Mutating a nanobody against an AlpA family transcriptional regulator

The target, an AlpA family transcriptional regulator from Chitinibacteraceae, or possibly one domain of it: MTTCASFPAVATVTPAKTATPVDYLLRLQALRQQVGLSRSSIYAAIAAGTFPKPVRLGGNSVAWLQSEVSAWVSERIAERDQEVTRERA

The starting nanobody, numbered sequentially along its chain: EVKLVESGGGLVQPGGSLRLSCAASGSGIIFAEMGWYRQTPGKQRDLVADIKVSGGTNYGDSVKGRFTISRDNTKNTVYLQMNSLKPEDTAVYYCYGGLFSGREYWGQGTQVTVSS

All structures and binding effects here are computed predictions, and none has been measured.

1. Judge the I30G, R103D variant: does predicted binding drop? Yes, sharply, and no reliable pose emerges. In the parent (the best design so far, here the starting one), I30 in CDR1 packs against the target's helical A71 and S74, with a backbone hydrogen bond to S74. Glycine removes that hydrophobic side chain and loosens the loop. In CDR3, aspartate reverses the charge of R103, which hydrogen-bonds to target Q82 but lies near the like-charged target R86. Either mutation could be responsible.

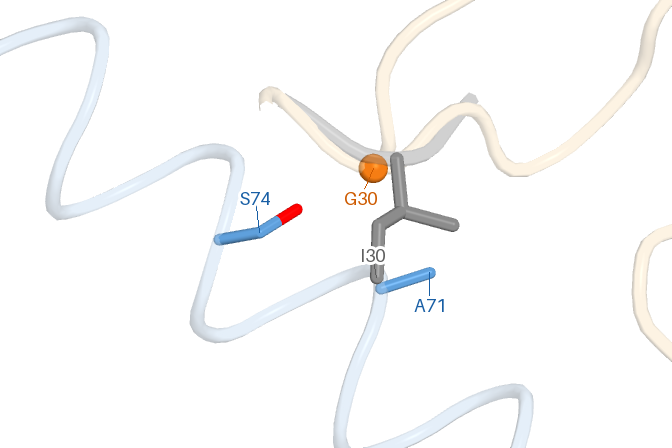
I30G overlaid on the parent's pose near target A71 and S74, with the old side chain gray, the new one orange and target residues blue. In every panel, a dashed line is a polar contact in that particular model; only those that persist from model to model count as bonds in the text.

2. Give a verdict on S27D with F100G: tighter, looser or the same? Much looser, by prediction, with no dependable pose. The binder's S27 only grazes target A78, whereas its F100, in CDR3, rests against target P52, E68, A71 and W72 and hydrogen-bonds through its backbone to E75. Losing that ring seems the likelier cause, though the added CDR1 charge is not tested separately.

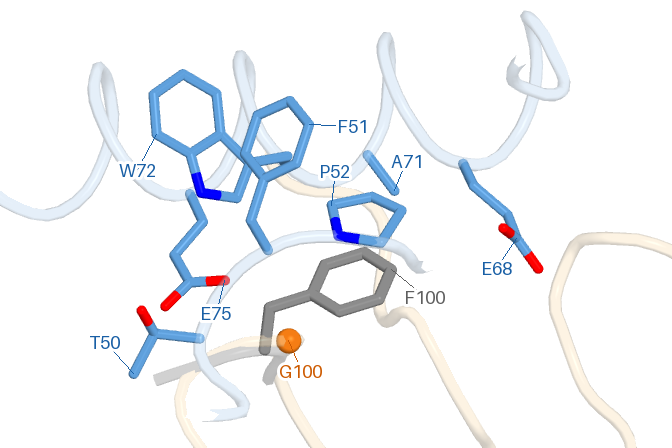
F100G overlaid on the parent's pose, with target P52, E68, A71, W72 and E75.

3. Is the I29L, F100Y variant predicted to bind less or more avidly than the parent? More avidly, and it becomes the parent. In CDR1, leucine covers target E75 and A78 just as isoleucine did. Tyrosine keeps an aromatic ring against target P52, A71 and W72, along with the backbone bond to E75, but no longer packs against E68. Both mutations preserve side-chain character, and their contacts do not explain the gain.

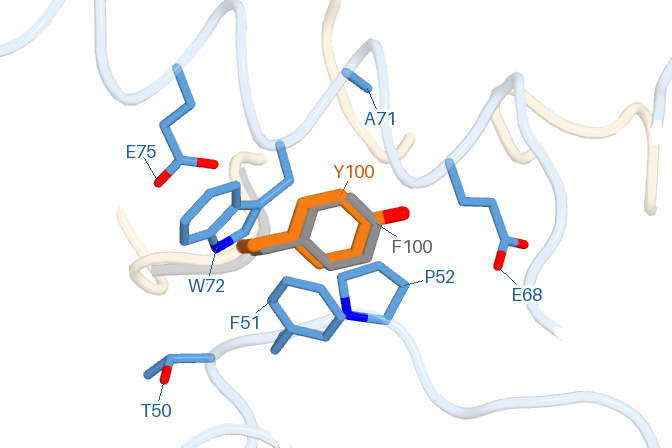
F100Y among target P52, E68, A71, W72 and E75.

4. Is predicted binding lower or higher after L29K and Y100H? Far lower, and the binder has no trustworthy placement. Lysine puts a charge where leucine lay against target E75 and A78, and histidine offers a smaller, more polar ring to target P52 and W72. Both reduce hydrophobic surface, which may matter more than any attraction between lysine and the target's glutamate.

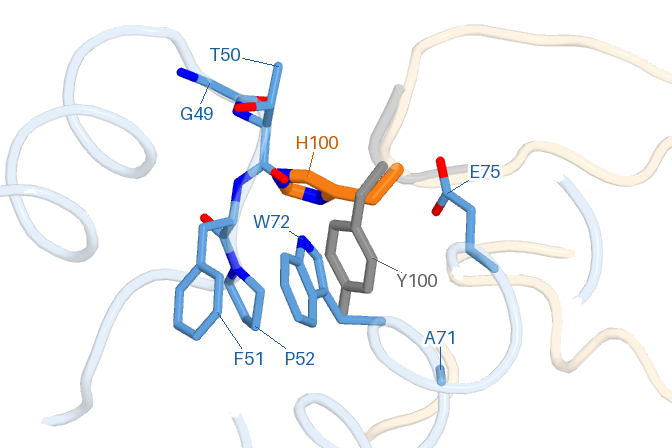
Y100H overlaid on the parent's pose, beside target P52, A71, W72 and E75.

5. Would I regret ordering I30V with Y100L? Probably: predicted binding is much worse, and the pose is unresolved. Valine shortens the side chain that meets target A71 and S74, while leucine replaces the flat ring beside target W72 with a branched chain. Both remain hydrophobic, which suggests that size or shape also counts at one or both sites.

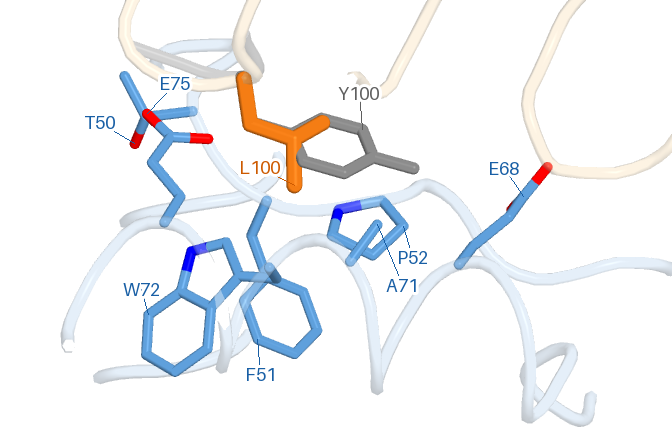
Y100L overlaid on the parent's pose, near target P52, A71 and W72.

6. How is predicted binding affected by S54H and Y100R? Very negatively, with no credible pose. The parent's S54, in CDR2, touches and hydrogen-bonds to target E68, and histidine may be too bulky to do likewise. Arginine brings a flexible, charged chain to the largely nonpolar patch of target P52, A71 and W72. Their effects cannot be separated.

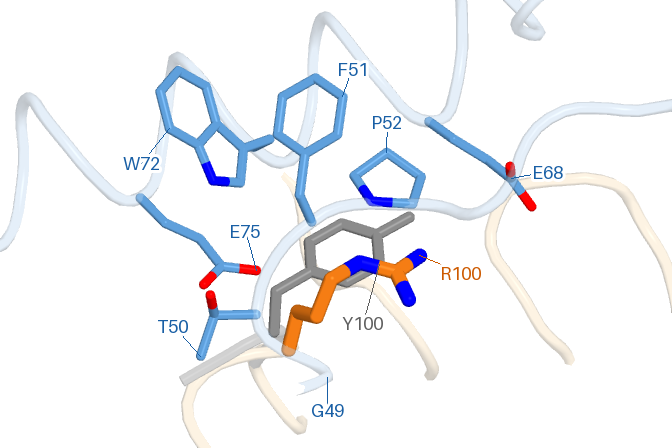
Y100R with target P52, E68, W72 and E75.

7. Judge the F31Y, Y105I variant: does predicted binding drop? No, it holds about steady, and the parent stays. Binder position 31, in CDR1, only brushes target A71 with either ring. In CDR3, isoleucine gives up Y105's hydrogen bond to target Q82, and the binder's R103 loses its bond there too. Meanwhile binder V2 gains packing and a backbone hydrogen bond with target E83, and binder L99 reaches target V84. These gains may offset the losses, or the Q82 bonds may contribute little.

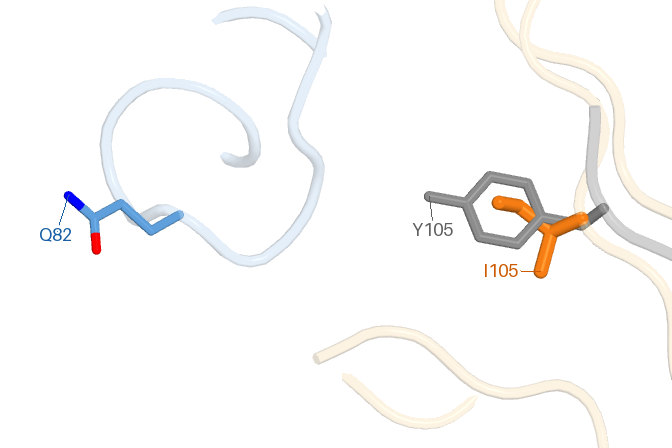
Y105I beside target Q82.

8. What is the verdict on V53S with Y100P: tighter, looser or the same? Far looser in the prediction, which settles on no firm pose. The parent's V53, in CDR2, sits against S67, E68 and A71 on the target helix, and serine offers less nonpolar surface there. Proline removes the aromatic ring, restricts the CDR3 backbone and lacks an amide hydrogen, so it could also disturb the backbone bond to target E75.

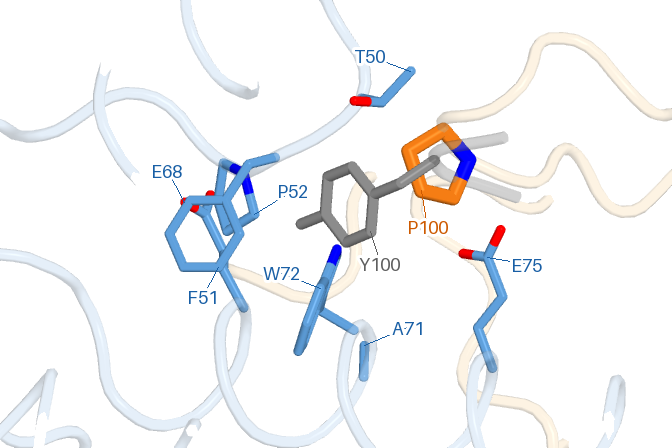
Y100P overlaid on the parent's pose, with target P52, A71, W72 and E75.

9. Should the S54T, Y100L variant bind less or more avidly than the parent? Much less avidly, as modelled, and without a reliable pose. Threonine keeps a hydroxyl that could reach target E68 but adds a methyl group. Leucine again takes the ring away from target P52 and W72. Its recurrence alongside a different mild mutation casts suspicion on Y100L.

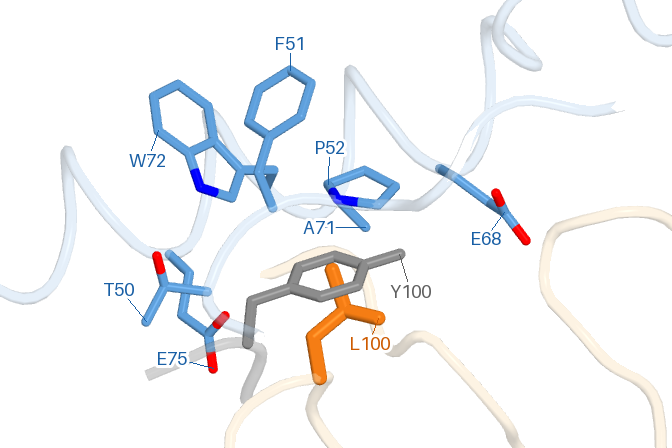
Y100L near target P52, E68, A71 and W72.

10. Is computed binding lower or higher after S54I and Y100V? Much lower, with the binder's position left uncertain. Isoleucine cannot make serine's side-chain hydrogen bond to target E68 and puts a hydrocarbon next to that acid. Valine is probably too short to span target P52, A71 and W72 as tyrosine does.

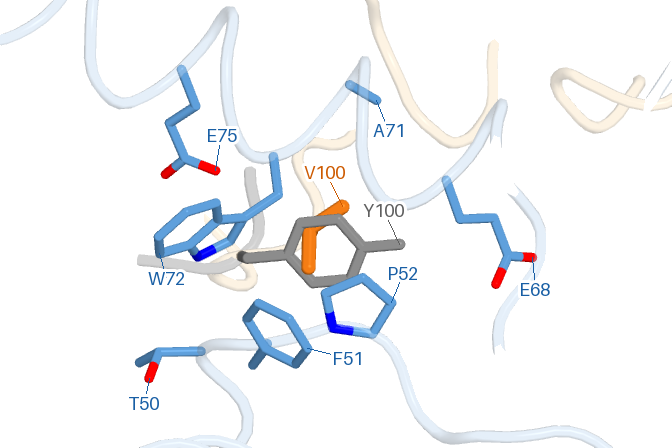
Y100V among target P52, A71, W72 and E75.

11. Is V53M with Y100L an order I would regret? Probably, since predicted binding falls steeply and no convincing pose remains. Methionine is longer and more flexible than the valine fitted against target S67, E68 and A71. Y100L has now fared badly with each of three partners, pointing toward a need for the ring and leaving methionine's own effect unknown.

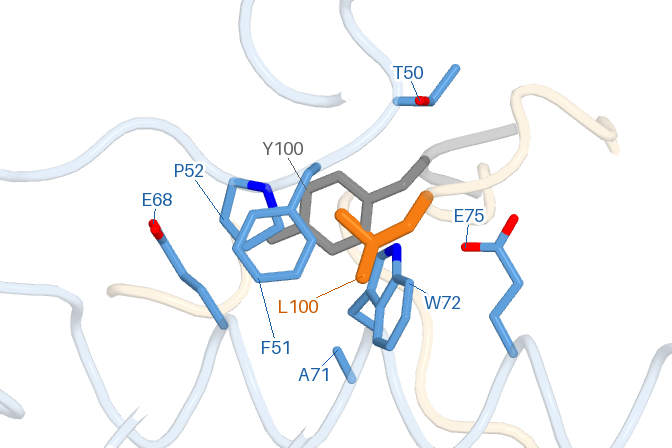
Y100L overlaid on the parent's pose, facing target P52, A71, W72 and E75.

12. How do K52D and Y100F affect predicted binding? Very negatively. Phenylalanine packs against target P52, E68, A71, W72 and E75 and keeps the backbone bond, though binder S54 stops packing against E68. Binder position 52, in CDR2, makes no lasting target contact before or after. The contacts explain little of so large a drop. Swapping a positive charge for a negative one may be unfavorable near this acidic helix, or the tyrosine hydroxyl may matter.

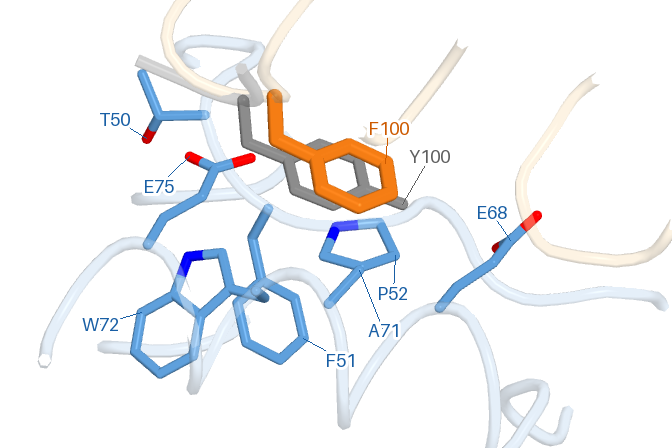
Y100F with target P52, E68, A71, W72 and E75.

13. Judge the L29R, Y100F variant: does predicted binding drop? Yes, a long way. Arginine keeps contact with target A78 and hydrogen-bonds to Q82, but gives up leucine's packing on E75. Phenylalanine holds the usual aromatic site. Elsewhere, binder S54 loses its hydrogen bond to target E68, and binder R103 and Y105 lose theirs to Q82. Because Y100F appears here and in trial 12, neither charged mutation can take the blame alone.

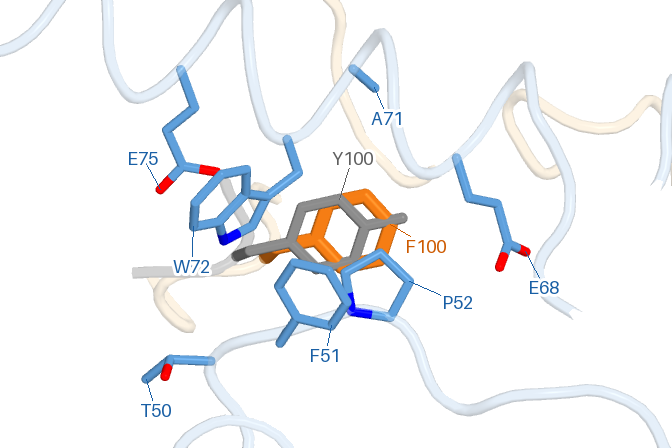
Y100F beside target P52, A71, W72 and E75.

14. Give a verdict on I30T with S54L: tighter, looser or the same? Predicted to be far looser, with no dependable pose, even though Y100 is intact. Threonine puts a smaller, polar group against target A71 and S74, and leucine replaces the hydroxyl bonded to target E68 with nonpolar bulk. At least one of these CDR1 and CDR2 positions appears sensitive in its own right.

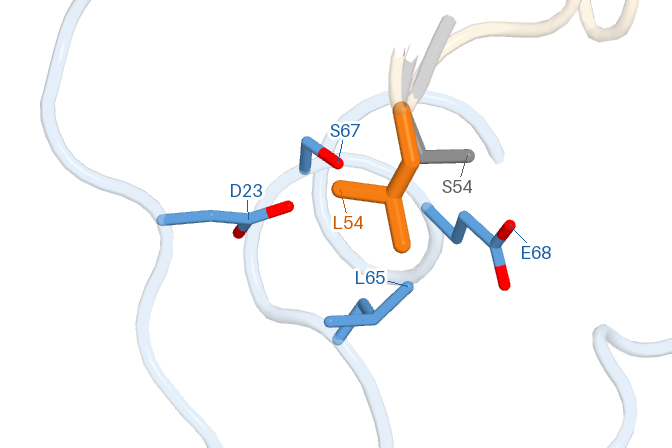
S54L overlaid on the parent's pose, near target D23, L65, S67 and E68.

15. Is the L29G, Y105S variant expected to bind less or more avidly than the parent? Less avidly. Glycine only skims target S74, E75 and A78, where leucine packed against the last two. Serine loses Y105's bond to target Q82, and the binder shifts. Since trial 7 tolerated the loss of that bond, the missing leucine is the likelier cause.

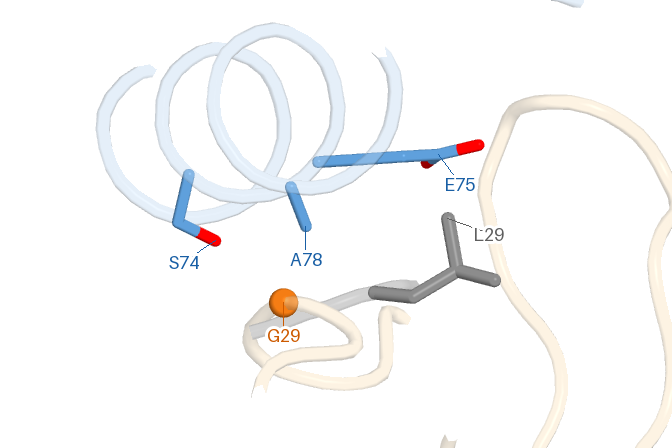
L29G beside target S74, E75 and A78.

16. Is modelled binding lower or higher after G28N and L99H? Far lower. In CDR1, glycine just grazed target S74, while asparagine hydrogen-bonds to target Q82. In CDR3, histidine keeps leucine's packing on target E75 and adds a hydrogen bond. But the pose moves: binder I30 trades its backbone bond to target S74 for a bond and packing at E75, and binder A32 meets target E68. Binder L29 and V53 lose their packing on target E75 and E68, respectively. The new bonds apparently do not repay the disturbed fit.

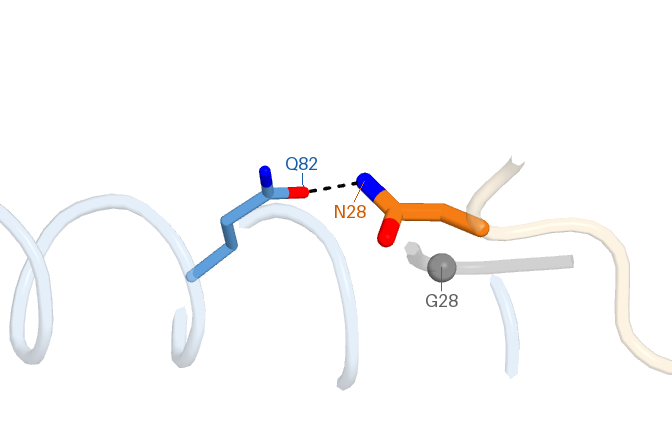
G28N near target Q82, with the old binder overlaid on the new pose.

17. Would I regret ordering L99Y with R103H? Probably, as predicted binding is much weaker. Tyrosine still lies against target E75, as leucine did. Histidine makes no lasting contact, so R103's bond to target Q82 disappears, as does that of binder Y105. Those bonds also vanish in trial 7 at no net cost, so either their loss goes uncompensated here or the ring fits poorly at position 99.

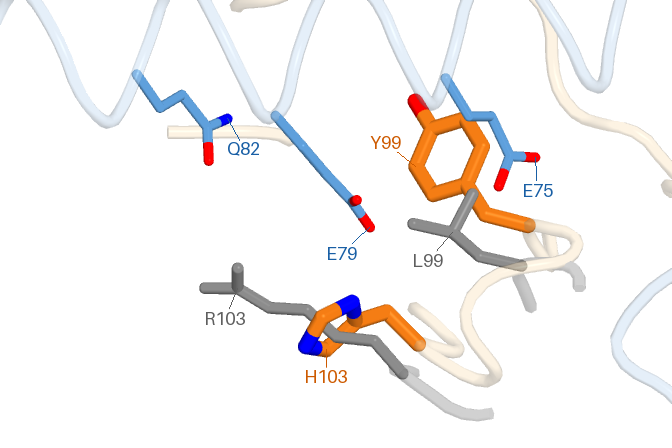
L99Y and R103H with target E75, E79 and Q82.

18. How is computed binding affected by S54R and L99F? Very negatively, and no credible pose is found. Arginine could in principle pair with target E68, but it is far longer than the serine bonded there. Phenylalanine puts another ring in place of the leucine against target E75. Crowding at either site is plausible.

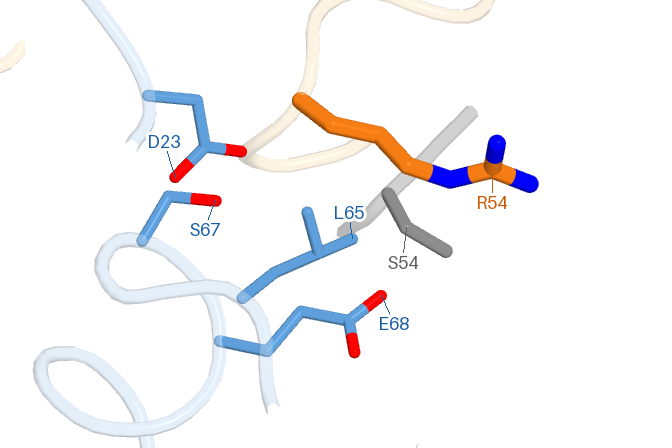
S54R near target D23, L65, S67 and E68.

19. Judge the E33T, R103I variant: does predicted binding drop? No, it climbs, and both mutations are kept. Binder position 33, in CDR1, has no lasting target contact as either residue, though threonine removes a negative charge. Isoleucine exchanges R103's bond to target Q82 for packing against R86 and E87 in a target loop. The pose shifts, binder L99 gains target V84, and binder Y105 lets go of Q82. Added packing and less charge repulsion could both help, but neither mutation is isolated.

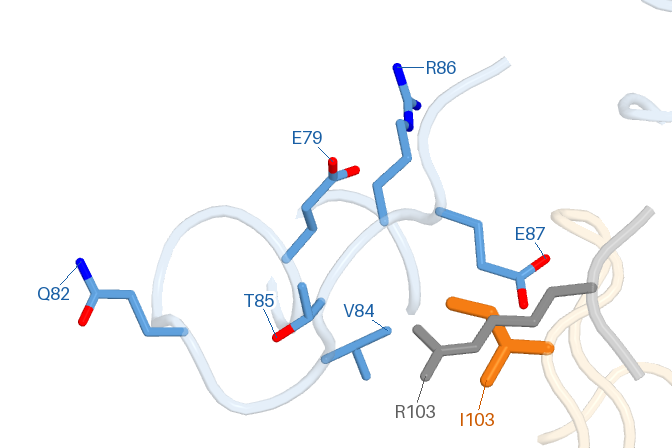
R103I with target Q82, V84, R86 and E87.

The best design overall is that of trial 19, carrying I29L, E33T, F100Y and R103I. It is predicted to bind far better than the starting nanobody, with moderate confidence in its modelled interface.

Its sequence: EVKLVESGGGLVQPGGSLRLSCAASGSGLIFATMGWYRQTPGKQRDLVADIKVSGGTNYGDSVKGRFTISRDNTKNTVYLQMNSLKPEDTAVYYCYGGLYSGIEYWGQGTQVTVSS

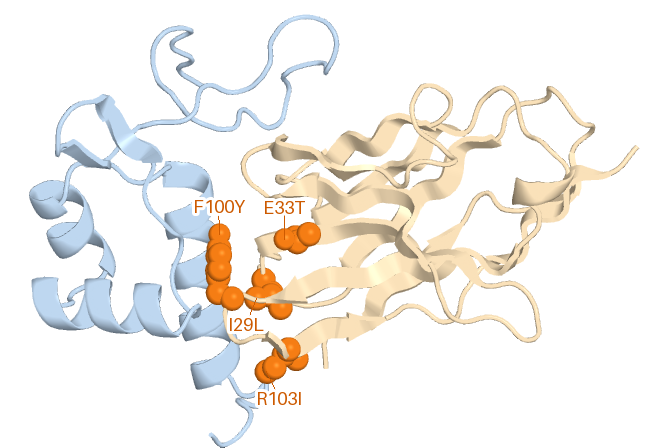
The whole final complex, with the target pale blue, the binder pale orange and side chains that differ from the start as orange spheres.

Every trial pairs two mutations, so what this target wants at each position is an inference. The predictions favor a large aromatic ring at binder position 100, with tyrosine in the best designs, against target P52, A71 and W72. The backbone there and the neighboring binder S101 hydrogen-bond to target E75. Along the same helix, they favor aliphatic binder side chains: L29 on target E75 and A78, I30 on A71 and S74, V53 on S67, E68 and A71, and L99 on E75 and the nearby loop's V84. Small, polar binder S54 suits target E68. Binder I103, against target R86 and E87, is favored together with an uncharged T33.

The predictions argue against replacing the binder's ring at 100 with small, aliphatic or more polar residues, shrinking 30, enlarging 54, putting a ring at 99, or using glycine or a positive charge at 29. They also give little reason to chase hydrogen bonds to target Q82 at the expense of close packing along the helix.